Interviewer: The target is a DUF357 domain-containing protein, with this sequence: MLFISMCKAYAEREMNRMKTIFQSLEPVDHEFYRFAENYYKDGLHFFEKEMFPEAFEAFIISWAYLDVCLKLGIINVPDELRHYFTV

The starting minibinder is: SDEEAEQFAEILRRARRRIERLIEVIRRIRKGADKDTAKALEKEIKRLEEVLEELEELEEEVEEMIS

Designer: Every structure and outcome here is computed, not measured.

Interviewer: Binder Arg18, in the first helix, forms a salt bridge with target Glu57 and rests against Ile61. Can I put glycine there without losing binding?

Designer: No, predicted binding drops sharply, and no reliable pose emerges. Glycine offers neither charge nor side-chain packing, and probably loosens the helix. The starting design remains the current lead.

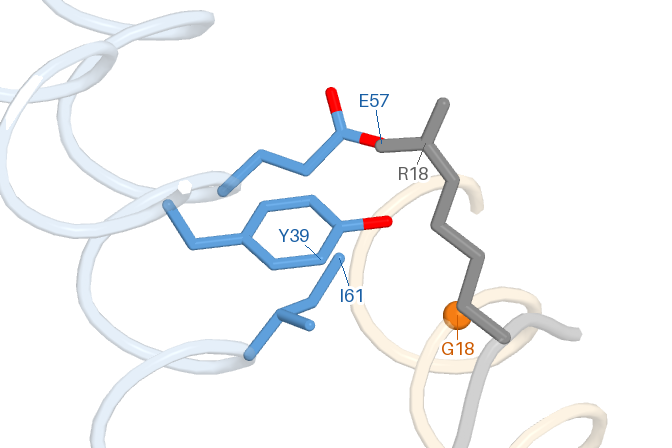
Glycine replacing Arg18 near target Tyr39, Glu57 and Ile61, with the old side chain gray, the new residue orange and the target blue. In every panel, a dashed line is a polar contact in that particular model; the discussion ignores those that don't recur across predictions.

Interviewer: Binder Ser1 grazes target Phe3, while in the second helix Leu48 touches target Ala64 and Leu55 touches Phe56. Should I expect valine, isoleucine and glycine, respectively, to boost binding?

Designer: No, expect a steep decline, with no convincing pose. Glycine may strip away useful hydrophobic packing, but the mutations cannot be separated.

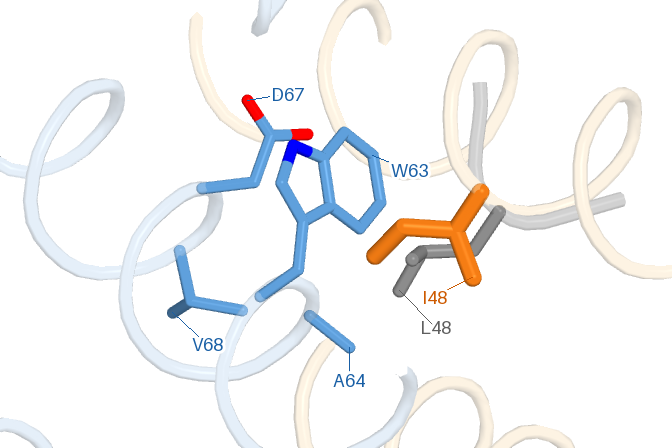
Isoleucine replacing Leu48, overlaid on the earlier pose, near target Trp63, Ala64, Asp67 and Val68.

Interviewer: Binder Thr37 brushes target Leu72, and binder Glu54 has no lasting contact. Is binding preserved, improved or reduced with isoleucine at 37 and leucine at 54?

Designer: Reduced, in the prediction. Neither new side chain adds packing. Binder Arg47 gains a hydrogen bond to the target's Phe85 backbone and Ala15 leaves target Glu57, but the cause is unclear.

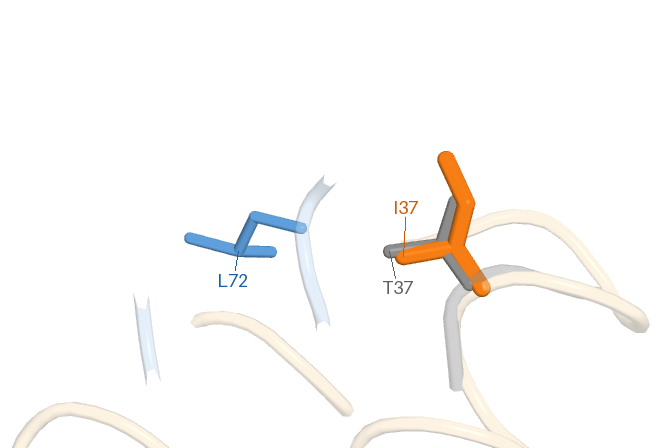
Isoleucine replacing Thr37 near target Leu72.

Interviewer: Binder Arg14 lies against target Glu57 and forms a salt bridge with it. What does lysine in its place do to affinity?

Designer: It greatly reduces predicted affinity. Lysine still touches Glu57, but the salt bridge disappears. Arginine's longer reach and broad charged tip probably matter here.

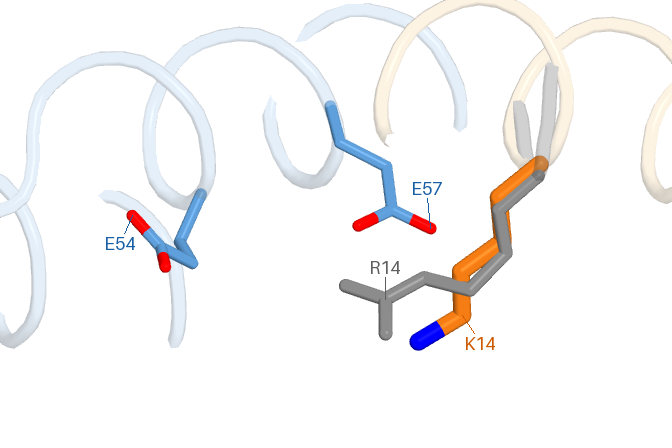
Lysine replacing Arg14 near target Glu54 and Glu57.

Interviewer: Binder Glu4 touches target Phe3, Ala15 touches Glu57, and Phe8 nestles among target Phe3, Met6, Cys7, Pro53 and Phe56. With glutamine at 4, methionine at 8 and proline at 15, is the mutant stronger or weaker?

Designer: Much weaker, as modelled, with no dependable pose. Proline in mid-helix is a suspect because it breaks backbone hydrogen bonding, though losing the aromatic ring could also contribute.

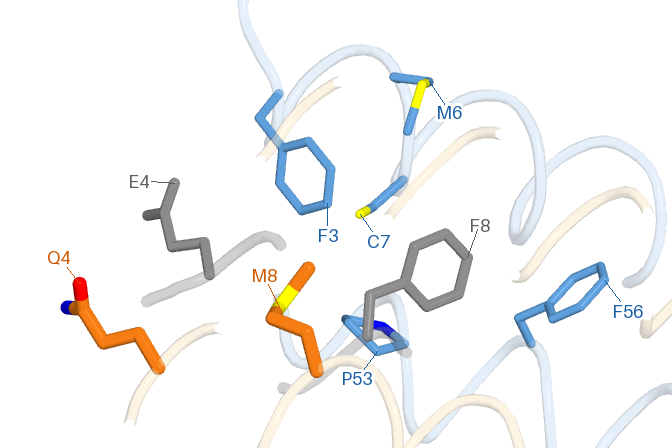
Methionine replacing Phe8 and glutamine replacing Glu4, overlaid on the earlier pose, near target Phe3, Met6, Cys7, Pro53 and Phe56.

Interviewer: Binder Ile26 sits against target Val68. Does threonine in its place bind more tightly?

Designer: No, far less tightly, by prediction. Threonine hardly reaches Val68, and binder Arg47's new salt bridge to target Asp67 doesn't compensate. This spot seems to need a larger, nonpolar side chain.

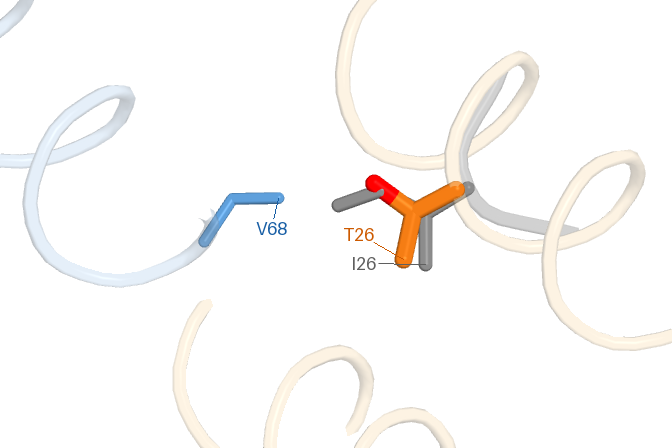
Threonine replacing Ile26 near target Val68.

Interviewer: Binder Glu4 touches target Phe3, Ala15 touches Glu57, and Glu50 skims Val87. Can I order tyrosine at 4, glutamate at 15 and isoleucine at 50 without losing binding?

Designer: No, binding likely falls a long way, and the pose is uncertain. Glutamate at 15 would face the target's negative Glu57, so repulsion is plausible, though not isolated.

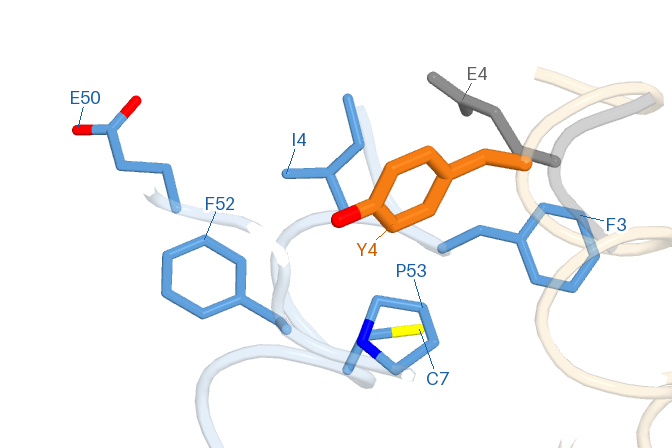
Tyrosine replacing Glu4 near target Phe3, Ile4, Cys7, Glu50, Phe52 and Pro53.

Interviewer: Back to binder Phe8, in its hydrophobic patch around target Phe3 and Phe56. Should leucine in its place boost binding?

Designer: No, expect a large decline, without a trustworthy pose. In this arrangement, leucine presumably cannot fill the space the ring occupies.

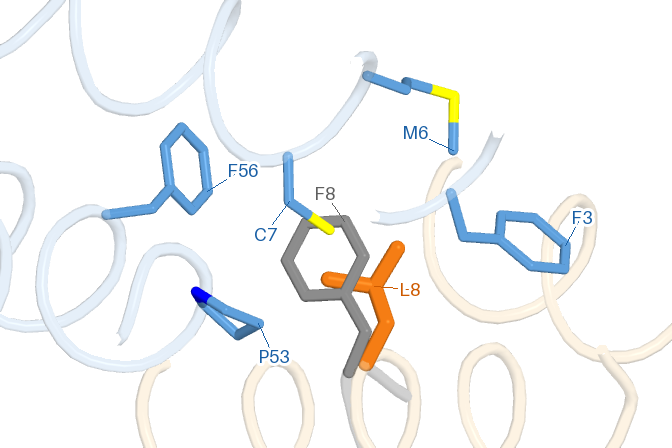
Leucine replacing Phe8 near target Phe3, Met6, Cys7, Pro53 and Phe56.

Interviewer: Now combine leucine in place of Phe8 with glutamate in place of Ala40 and threonine in place of Glu44. Ala40 grazes target Lys71. Glu44 contacts target Val68 and forms a salt bridge with Lys71, but sits near negative Asp67. How does binding respond?

Designer: It is predicted to improve, making this the current lead. The binder shifts, and Leu8 keeps only target Phe3. Thr44 meets target Trp63 and hydrogen-bonds to Asp67 and Lys71, while Glu40 makes a backbone hydrogen bond with Lys71. Relieving the charge repulsion may help. Since leucine alone fares badly, the gain appears to depend on one or both of its companions.

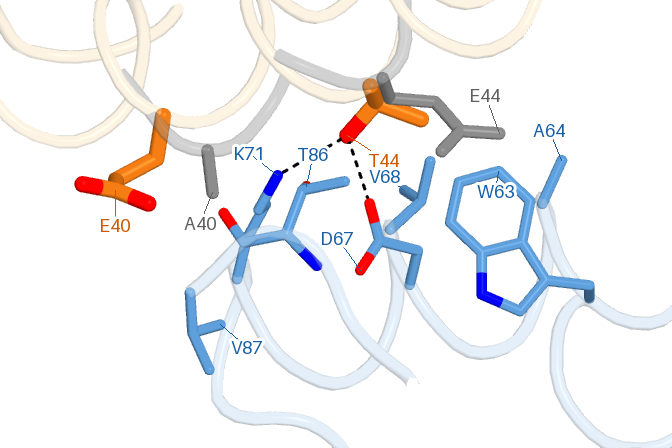
Threonine replacing Glu44 and glutamate replacing Ala40, with the old binder overlaid on the new pose, near target Trp63, Asp67 and Lys71.

Interviewer: Binder Arg18 pairs with target Glu57, and Glu40 holds Lys71. Binder Arg47 touches target Trp63 and pairs with Glu14, near positive Arg13. What do glutamine at 18, asparagine at 40 and tyrosine at 47 do to affinity?

Designer: They lower it greatly in the model. Asn40 keeps its contacts, and Gln18 and Tyr47 hydrogen-bond to target Tyr39 and Arg17, respectively. Both salt bridges vanish, however, and neutral partners may be poor substitutes.

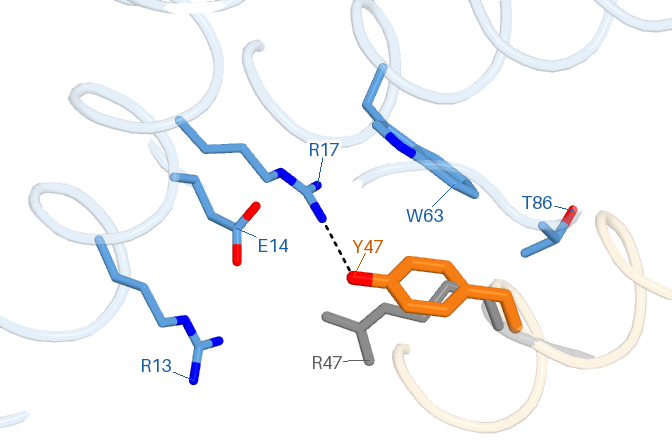
Tyrosine replacing Arg47 near target Arg13, Glu14, Arg17, Trp63 and Thr86.

Interviewer: Binder Ile29 leans on target Phe32 and Leu72. Does alanine there make a stronger or weaker binder?

Designer: A far weaker one, computationally. Alanine makes no steady contact, suggesting that this end of the first helix needs a sizable hydrophobic anchor.

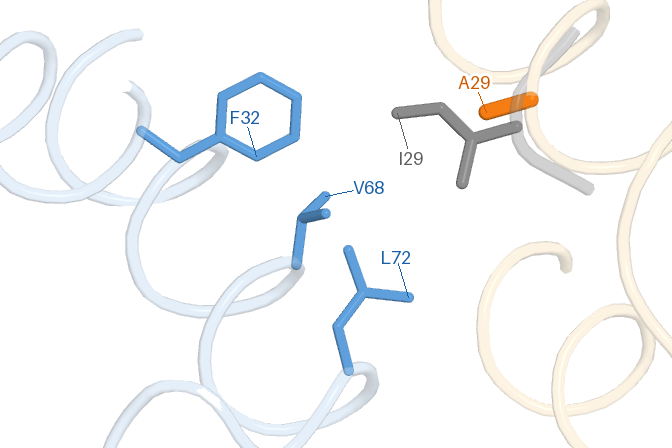
Alanine replacing Ile29 near target Phe32, Val68 and Leu72.

Interviewer: Take proline in place of Arg18, the partner of target Glu57, and glutamine in place of Leu48, which covers target Trp63 and Ala64. Does that bind more tightly?

Designer: No, predicted binding is much looser, with no credible pose. Proline removes the charge and may kink the helix, while glutamine puts a polar group on a nonpolar surface. Either could be responsible.

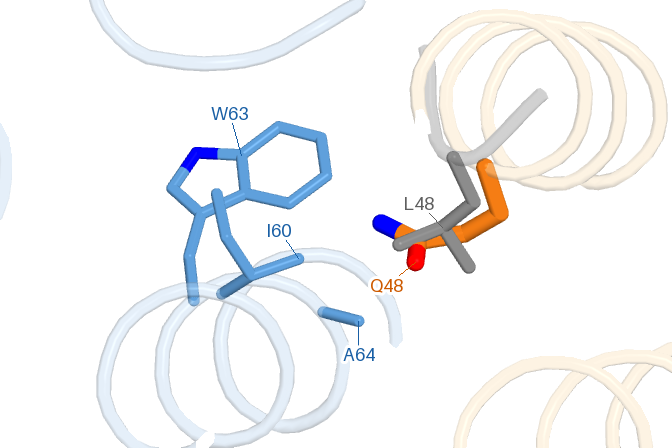
Glutamine replacing Leu48 near target Ile60, Trp63 and Ala64.

Interviewer: Binder Glu40 holds target Lys71, Lys43 touches Thr86, and Val62 touches Phe3. Can I safely order methionine at 40, arginine at 43 and threonine at 62?

Designer: No, binding likely drops steeply. Met40 retains the Lys71 contacts, but Arg43 and Thr62 only brush the target. Thinner packing or the lost negative charge beside Lys71 may explain it.

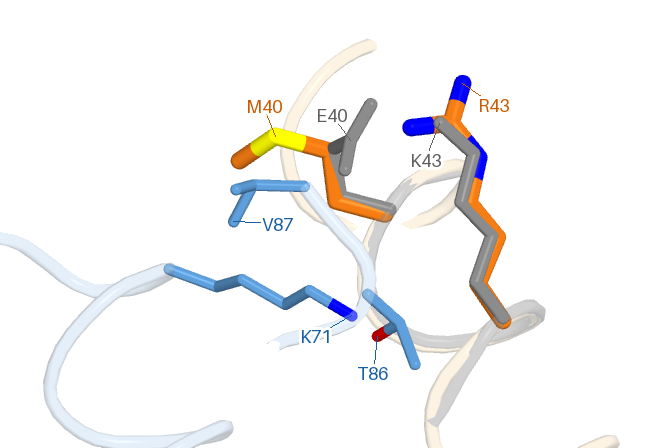
Methionine replacing Glu40 and arginine replacing Lys43 near target Lys71, Thr86 and Val87.

Interviewer: Binder Ile11 rests on target Pro53 and Glu54. Should I expect alanine there to boost binding?

Designer: Yes, a boost is likely, and this becomes the current lead. Ala11 keeps Pro53, binder Leu8 now reaches it too, and Arg14 gains a salt bridge with target Glu54, although Arg47 loses its own with target Glu14. The smaller side chain probably lets its neighbors settle closer.

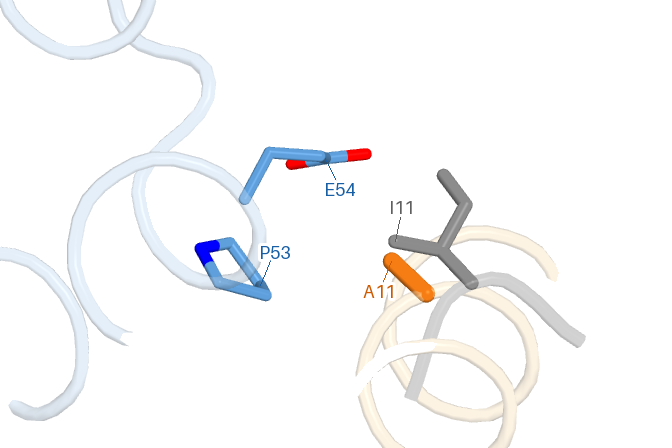
Alanine replacing Ile11 near target Pro53 and Glu54.

Interviewer: Binder Glu54 now skims target Tyr10, Arg13 and Phe56, and Glu61 touches Phe3. Is binding preserved, improved or reduced with leucine at 54 and glycine at 61?

Designer: Improved, by prediction, so both join the current lead. Leu54 settles against target Tyr10, while Gly61 scarcely meets Phe3. Leucine had no steady contact before the binder shifted, so the new pose may be what makes it useful. Glycine's share is unknown.

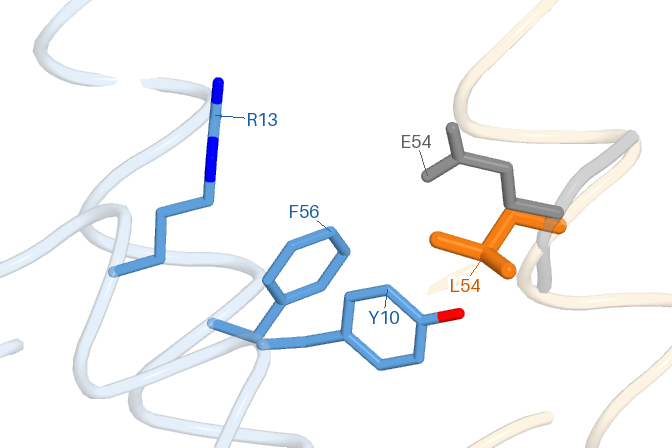
Leucine replacing binder Glu54 near target Tyr10, Arg13 and Phe56.

Interviewer: Binder Ala11 touches target Pro53, Leu54 touches Tyr10, and Met65 touches Phe3. What do tryptophan at 11, histidine at 54 and tyrosine at 65 do to affinity?

Designer: They cut predicted affinity heavily. Tyr65 keeps Phe3, but His54 loses Tyr10, Trp11 meets target Glu54 instead of Pro53, and binder Leu12 also leaves Pro53. That fits a preference for something small at 11, without proving it.

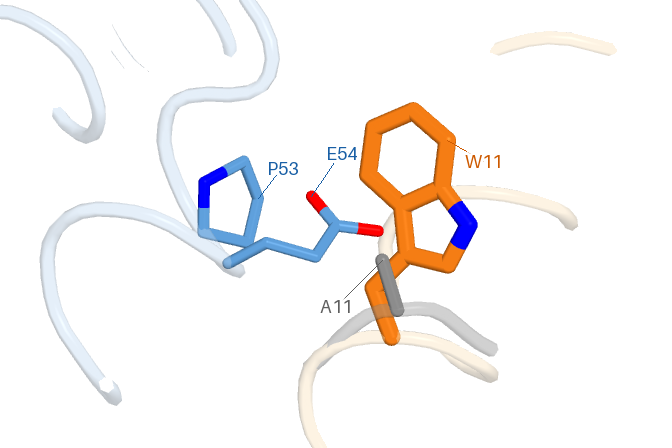
Tryptophan replacing Ala11 near target Pro53 and Glu54.

Interviewer: Binder Lys43 lies against target Thr86. Is leucine there stronger or weaker?

Designer: Neither; it is predicted to bind about equally, and the current lead keeps lysine. Leucine only grazes target Lys71 and Thr86, so lysine's contact seems to contribute little.

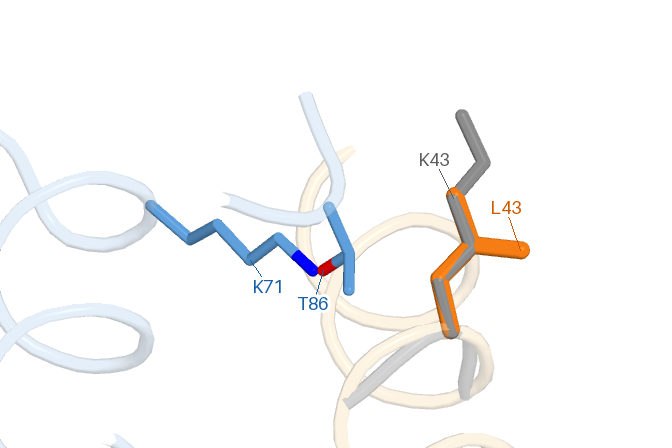
Leucine replacing Lys43 near target Lys71 and Thr86.

Interviewer: Binder Leu48 covers target Trp63 and Ala64, and Leu58 meets Met6 and Tyr10. Does the mutant with tyrosine at 48 and phenylalanine at 58 bind more tightly?

Designer: No, far less tightly in the model, and no pose is reliable. One or both rings may be too bulky to fit between the helices.

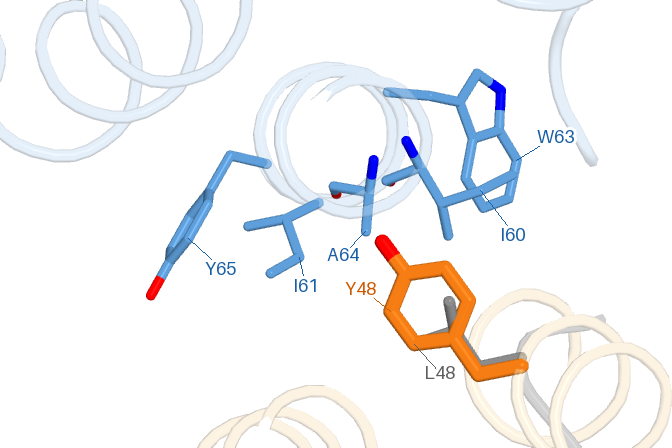
Tyrosine replacing Leu48, overlaid on the earlier pose, near target Ile60, Ile61, Trp63, Ala64 and Tyr65.

Interviewer: Which design comes out best overall?

Designer: The one carrying Leu8, Ala11, Glu40, Thr44, Leu54 and Gly61. It is predicted to bind far better than the start, with a confidently modelled interface: SDEEAEQLAEALRRARRRIERLIEVIRRIRKGADKDTAKELEKTIKRLEEVLELLEELEEGVEEMIS

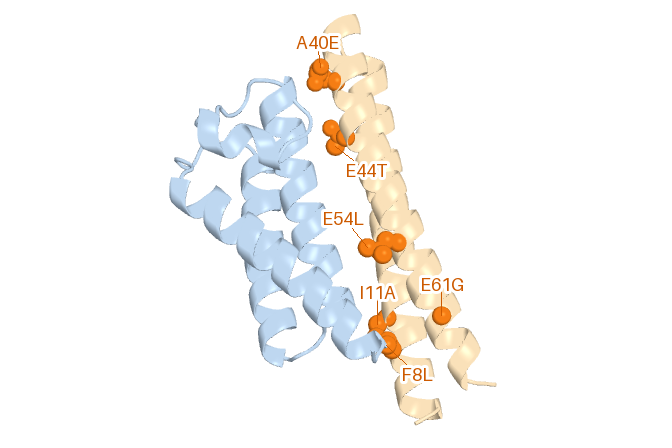
The final complex, with the target pale blue, the binder pale orange and the changed side chains as orange spheres.

Interviewer: What does this target want from a binder?

Designer: The predictions favor two helices presenting a long hydrophobic face. On the first, binder Ile26 covers target Val68, and Ile29 meets Phe32 and Leu72. On the second, leucines at 48, 54 and 58 meet target Trp63, Ala64, Tyr10 and Met6, while Val62 touches Phe3.

They also favor binder arginines at 14 and 18 facing target Glu54 and Glu57, and a small residue at 11 beside Pro53. Neutral, polar Thr44 and Glu40 suit the area around target Asp67 and Lys71, and Leu8 does well only in their company. Position 43 accepts lysine or leucine.

Avoid shrinking the anchors at 26 and 29 or replacing those arginines. On less certain evidence from combined mutations, also avoid helix prolines, an acid at 15, and bulky rings at 11, 48 or 58.